Substitutions in a minibinder against adenosyl-chloride synthase

Target, a bacterial adenosyl-chloride synthase: MLISLTTDFGEQDGYVGVMKGVMAGIAPGATFVDLTHVLPPQDIRSAAYVLWTALPYFPPESVHLVVVDPGVGTSRRPIAARTACGTLVGPDNGVFSYLWTIAPPTAIVELANPRYRRTDVCATFHGRDIFSPAAAYLARGVPLEEFGPPVTDPVTLSLPALEVEGDALRGEVLYVDHFGNVITSIGRLLWEGEQLHLRPAFGSAPAVTLSAARCAVFAAGRALGAIRRTYGEVAPGEALALVGSEGLLELAVSHGHGGKALGLEIGAPVLVQMYQRVNG

Starting binder, 70 residues: GSKEEFEKFYEFIKRLLEEEKDEDGLKSAKKEVEKKMEELYAKVNDSLSNEETVNFMVELFKALSKVLNQ

This is the structural model for those sequences.
Amino acid sequence: MLISLTTDFGEQDGYVGVMKGVMAGIAPGATFVDLTHVLPPQDIRSAAYVLWTALPYFPPESVHLVVVDPGVGTSRRPIAARTACGTLVGPDNGVFSYLWTIAPPTAIVELANPRYRRTDVCATFHGRDIFSPAAAYLARGVPLEEFGPPVTDPVTLSLPALEVEGDALRGEVLYVDHFGNVITSIGRLLWEGEQLHLRPAFGSAPAVTLSAARCAVFAAGRALGAIRRTYGEVAPGEALALVGSEGLLELAVSHGHGGKALGLEIGAPVLVQMYQRVNG
Amino acid sequence: GSKEEFEKFYEFIKRLLEEEKDEDGLKSAKKEVEKKMEELYAKVNDSLSNEETVNFMVELFKALSKVLNQ
Repeated sequence: MLISLTTDFGEQDGYVGVMKGVMAGIAPGATFVDLTHVLPPQDIRSAAYVLWTALPYFPPESVHLVVVDPGVGTSRRPIAARTACGTLVGPDNGVFSYLWTIAPPTAIVELANPRYRRTDVCATFHGRDIFSPAAAYLARGVPLEEFGPPVTDPVTLSLPALEVEGDALRGEVLYVDHFGNVITSIGRLLWEGEQLHLRPAFGSAPAVTLSAARCAVFAAGRALGAIRRTYGEVAPGEALALVGSEGLLELAVSHGHGGKALGLEIGAPVLVQMYQRVNG
Repeated sequence: GSKEEFEKFYEFIKRLLEEEKDEDGLKSAKKEVEKKMEELYAKVNDSLSNEETVNFMVELFKALSKVLNQ
């Protein structure tokens, strides 16, 4: 039984280690998989993106422990949710919203039962005292319904923006990775020959087909050119657009940090303008 | 600034037009794109927002697209 961990705690201060110690005491046969602990502090949107990319690769019996919890100690609910990608454990703050677009919850409960909490819950460390015990008991096979009452009104984030307006695709920056690649909501873009087929990852925009070579990408007041297949199609230090491993349009700087060089932050607008070229 | 970024895109468009061989009557269409480039360049300044700058670039891209698509 796998328990994945996704937090913004970092690894310096022992918080993750304490959570694993608590879980090991309850479910000694569990295998812990650290997804990430270095998310930007309190960044629910970045966490939601990471979960959306990663959790489909796990066995369906997995438990996913998520602690990105700027609302700890407030009225926000601690929850667990059953999905096709495994059982989720974390704060009711929208962090699961992106994953739910591909793996809708079949049941959600509030983690209200004190039997499955630590004694004397600390108001500022629900990760240790509420979420970790719940994850471990779920991994032991405790039925979801024993943890508390059903939740029918979970908090959701607005989905990443993607709009089709005539011959333009309008999206936004979703995430900036460690290498500085700027990942956008424009996708999924599926290669077929020299064409890209838009199958929206989020929202209800219509499907679109475009020529990768016969378009222009714009962001941060700059033109980034057509959509390339690889970084090698531009000189070092040059900005480019390409399709990343998740099928999302990415903006990058060859041999550089695209987020810093382009001045792009999460939520910044991105535009793809389409056209056709006469063969010469 | 905004003017610098538009100027980079302007030079890119200019280079693309120069690389297109003038076959089968494209010379007249290229001159129309060049006229549009000059009109837009005259309007660009460093007070433009990122959105306004992109809008000017999109106008220029659309003009180029007509030449390339007939």

The site lay near the target's C-terminus, on strand residues including F218, R222, A223, Q273 and M274 and on the neighbouring loops. In the starting design, binder helix 3 ran from N50, at target A220 and G221, past V54, M57 and V58 on target F218, to F61, S65 and L68 around target Y275. Binder helix 1 contributed F9 and two salt bridges, E5 to target R222 and E20 to target R277. Throughout, residues numbered up to 70 belong to the binder and those above 200 to the target.

All structures were predicted, and every binding outcome was computed from them rather than measured. Each variant was built on and compared with the baseline, the best design up to that point.

1. T53M: a worse binder by prediction. T53, on helix 3, only grazed target G221, and methionine did the same. The longer, more flexible side chain found no new partner, but the contacts did not otherwise explain the decline. T53 was kept.

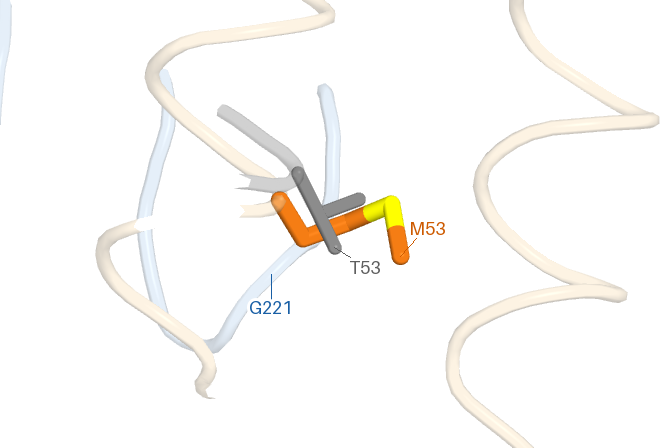
T53M beside target G221, with the old side chain in gray, the new one in orange and target residues in blue. These views use one predicted model apiece and draw its polar contacts as dashes; the description keeps to bonds found in a majority of the models.

2. S65V against the baseline: predicted advantage to the variant. Both serine and valine lay against target Y275. Valine offers two methyl groups in place of a small polar side chain, which probably suited the aromatic ring better. Binder N69 lost its packing against target Q276, yet the variant still came out ahead, and S65V entered the baseline.

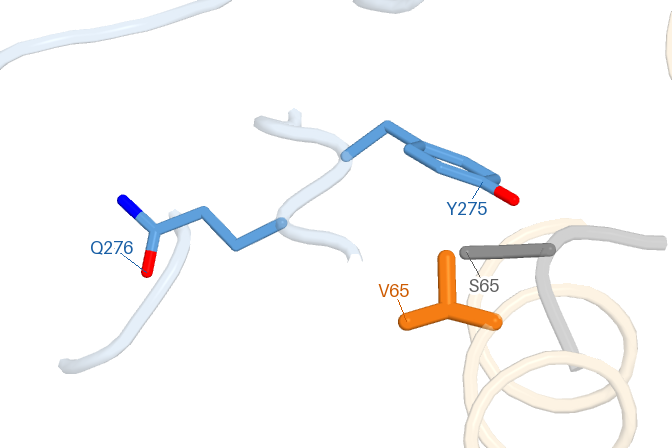
S65V with target Y275 and Q276.

3. With N50R, predicted binding deteriorated relative to the baseline. Arginine rested against target A220 and G221, as asparagine had. This small loop offers no charged side chain to pair with, so the extra length and charge may have been a cost with no return. N50 stayed.

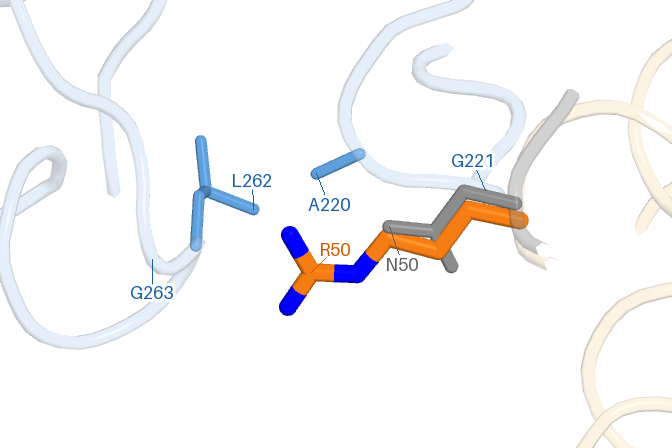
N50R with target A220, G221, L262 and G263.

4. The binder with S2R was a stronger predicted hit than the baseline. S2, at the start of helix 1, had no consistent contact with the target, whereas arginine reached just far enough to brush A220 and G221. Further along the helix, binder E20 gained packing against target R214. The direct contact was light, so the benefit may have come partly from how the whole helix settled. S2R was carried forward alongside S65V.

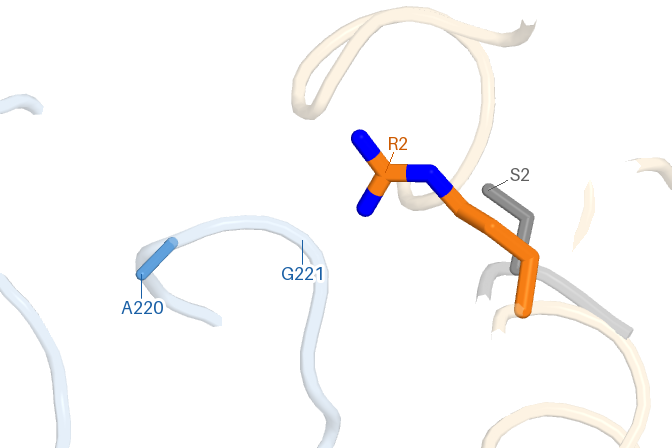
S2R with target A220 and G221.

5. N69L: a much worse binder by prediction. N69, at the end of helix 3, had skimmed target Y275, Q276, R277 and V278. Leucine sat more firmly against Q276 and R277, but binder F9 lost target A216 and binder E20 lost target R214. A hydrophobic side chain probably suited this largely polar stretch poorly, and it may have shifted the binder at the expense of helix 1. N69 was retained.

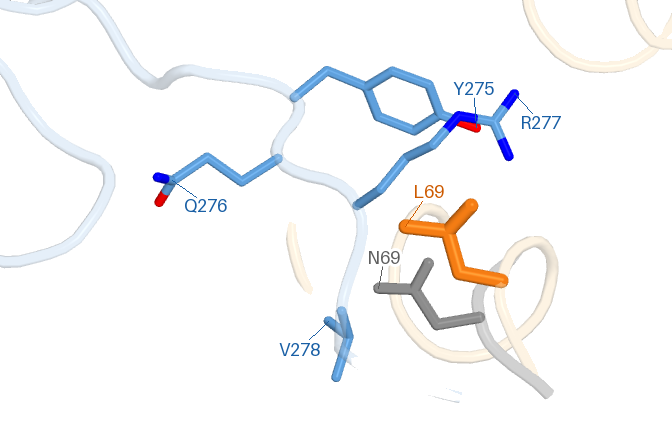
N69L with target Y275, Q276, R277 and V278.

6. N50L against the baseline: a large predicted advantage to the baseline. Leucine kept the contacts with target A220 and G221, while binder F12 lost its contact with target A226. Since arginine had also fared worse here, the position seemed to prefer a compact polar residue, perhaps because the loop presents mostly backbone. The contacts alone did not account for so large a drop. N50 again stayed.

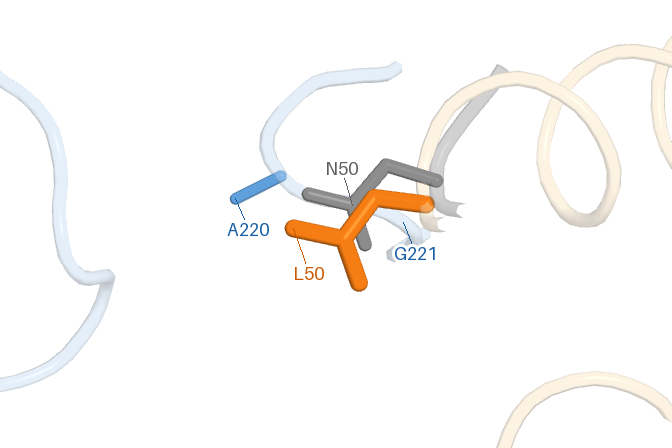
N50L with target A220 and G221.

7. With R2V, predicted binding fell sharply from the baseline. Valine lost the light contact that arginine had made with target A220 and G221. Three more helix 1 contacts went with it: F9 to target A216, F12 to target A226 and E20 to target R214. Like the original serine, valine was probably too short to reach the loop, and its branched side chain is also less favorable in a helix. R2 was kept.

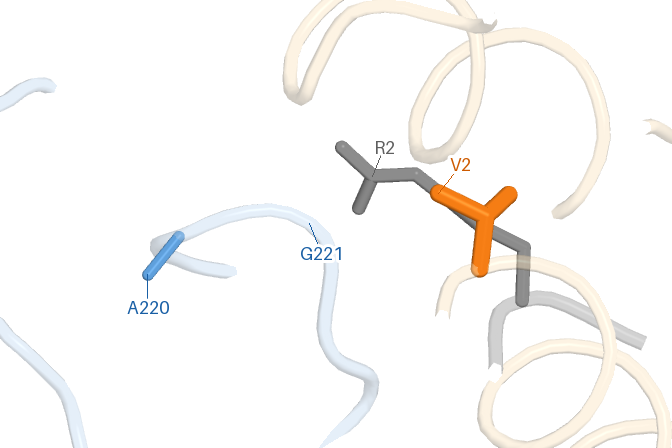
R2V with target A220 and G221.

8. The binder with K27L was a comparable hit to the baseline in the prediction. Position 27 lay on helix 2, and neither lysine nor leucine engaged the target, which was consistent with the tie. The salt bridge from binder E5 to target R222 disappeared without an evident penalty. The substitution was not carried forward.

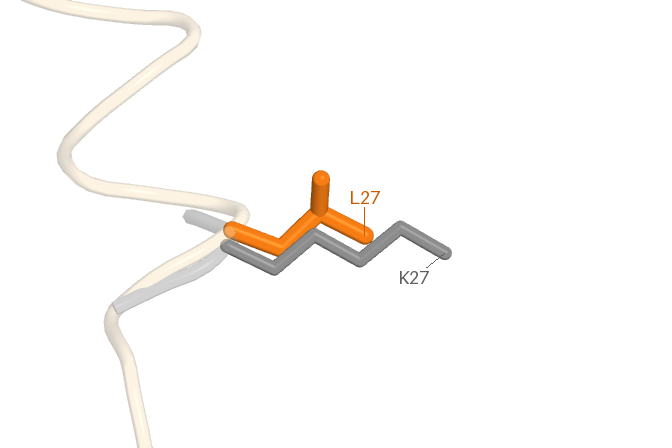
K27L, with no target residue near enough to be drawn.

9. F12N: a much worse binder by prediction. The F12 ring, on helix 1, had lain against target G225 and A226, and asparagine held no lasting contact with the target. The E5 salt bridge to target R222 and the F9 contact with target A216 were also lost. Small target residues leave a shallow surface that a broad ring can cover, and removing that ring probably loosened helix 1 as a whole. F12 remained.

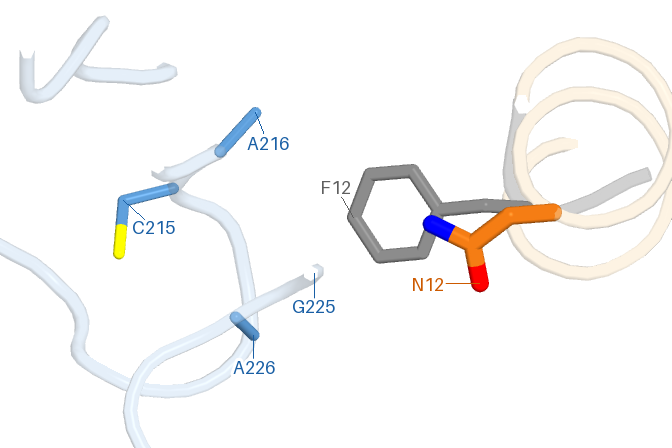
F12N with target C215, A216, G225 and A226.

10. V54M against the baseline: the prediction strongly favored the baseline. V54 sat against target F218 and G221. Methionine kept both and added A219, so touching more of the target did not in itself help. A compact valine may have fitted this space closely, whereas the longer chain could have crowded it or paid a price for its flexibility. V54 was kept.

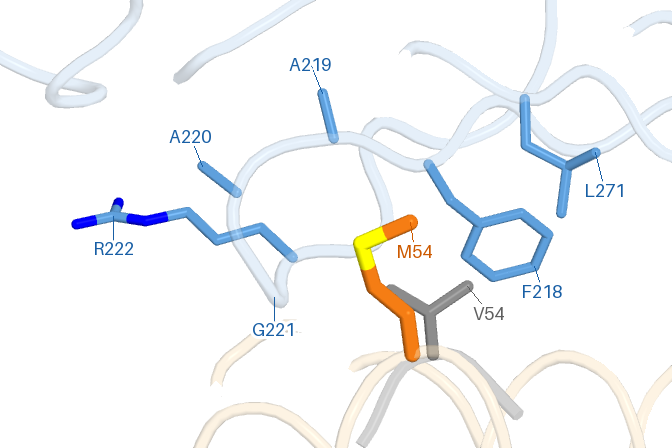
V54M with target F218, A219, A220, G221, R222 and L271.

11. With F61L, predicted binding deteriorated greatly. F61 had bridged target C215 and A216 on one side and Q273, M274 and Y275 on the other. Leucine reached only Q273 and Y275. Helix 1 suffered too, as F9 lost target A216 and F12 lost target G225 and A226. Hydrophobicity alone was apparently not enough, and the size and flat shape of the ring seemed necessary to span the site. F61 stayed.

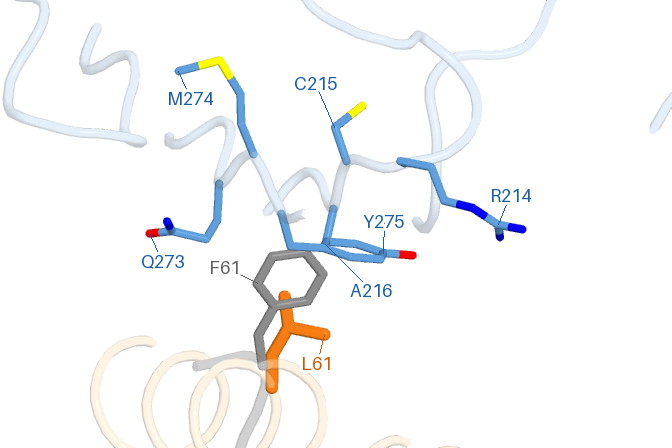
F61L with target R214, C215, A216, Q273, M274 and Y275.

12. The binder with F61Y was a weaker predicted hit than the baseline. Tyrosine still lay against target A216, Q273 and M274, and it formed hydrogen bonds to the backbone of R214 and Y275. However, its packing against C215 and Y275 was gone, and binder E20 lost target R214. Keeping a ring may explain why the decline was smaller than with leucine, but the new hydrogen bonds apparently did not repay the cost of accommodating a hydroxyl. F61 was again retained.

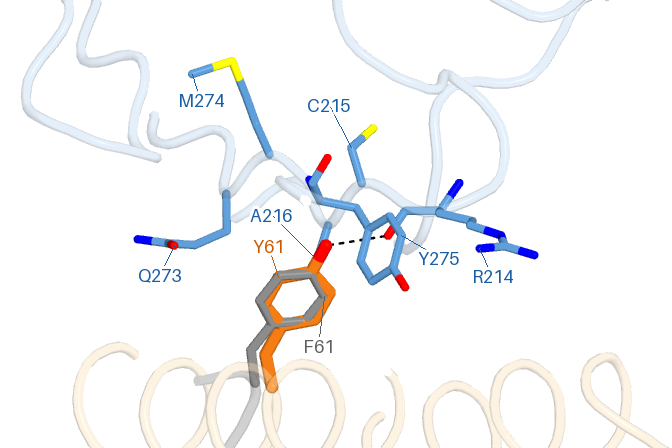
F61Y with target R214, C215, A216, Q273, M274 and Y275.

13. E5L: a worse binder by prediction. Glutamate had both lain along target R222 and formed a salt bridge with it, and leucine kept only the packing. An acid was probably the better neighbour for this arginine. The bridge itself may not have been the whole reason, since it had also vanished in the K27L variant, which tied. E5 was kept.

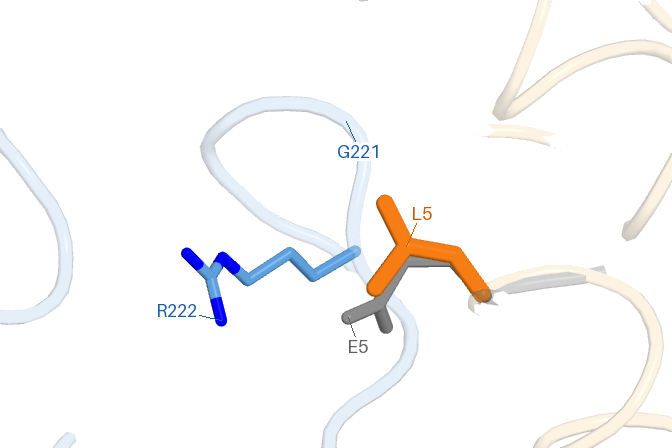
E5L with target G221 and R222.

14. V58K against the baseline: a large predicted advantage to the baseline. V58 had rested on target F218, in the middle of the helix 3 face. With lysine, the binder could not be placed reliably on the target, so no new contacts could be read. A long, charged side chain was probably hard to accommodate against this hydrophobic patch. V58 stayed.

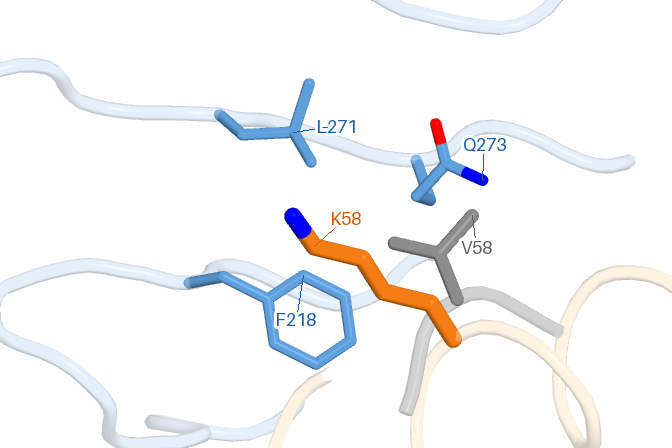
V58K with target F218, L271 and Q273.

15. With L64F, predicted binding improved over the baseline. L64 had made no regular contact with the target, whereas phenylalanine reached Y275. Binder E20 also gained packing and a hydrogen bond with that tyrosine. Two contacts were lost, F9 to target A216 and F61 to target C215, but the closer enclosure of Y275 seemed to outweigh them. L64F entered the baseline.

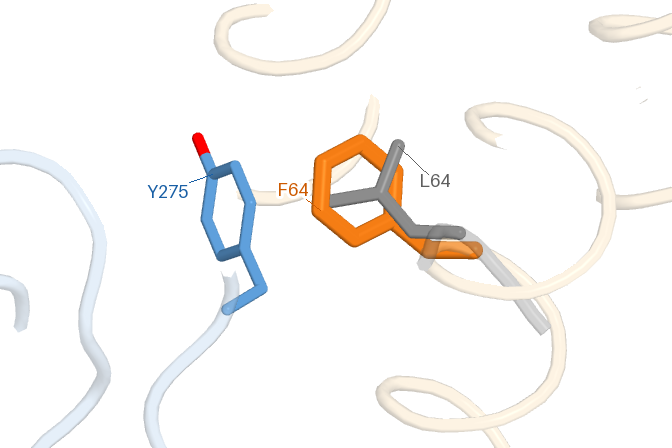
L64F with target Y275.

The best design overall was S2R/L64F/S65V. It was predicted to bind far better than the starting design, and its interface was modelled with confidence.

Final binder: GRKEEFEKFYEFIKRLLEEEKDEDGLKSAKKEVEKKMEELYAKVNDSLSNEETVNFMVELFKAFVKVLNQ

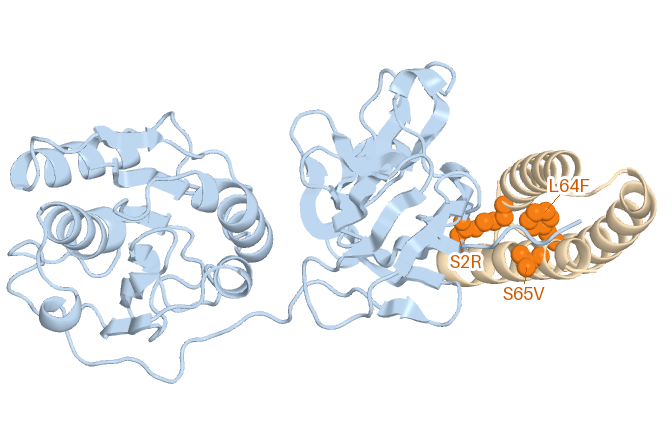
The whole final complex, with the target in pale blue, the binder in pale orange and the side chains changed from the start as orange spheres.

Taken together, the predictions favored a binder that covered two aromatic residues of the target, F218 and Y275. Around F218 lay binder F9, V54, M57 and V58, and compact hydrophobic side chains were preferred at 54 and 58. Y275 was surrounded by binder L16, E20, F61, F64, V65 and L68, with phenylalanine favored at 61 and 64 and valine over serine at 65. A further ring, binder F12, was favored over the shallow surface at target G225.

At the edges, the predictions favored polar and charged residues. Binder E5 paired with target R222, and E20 with target R214 and R277, although E20 was never varied. Asparagine was preferred at 50 and 69, and threonine at 53. Arginine was preferred at 2, though it was not among the firm contacts of the final model. The changes to avoid, by these predictions, were longer side chains at 50, 53 and 54 beside target G221, a charge at 58, loss of the ring at 12 or 61, a hydroxyl on the ring at 61, and hydrophobic replacements at 2, 5, 50 and 69.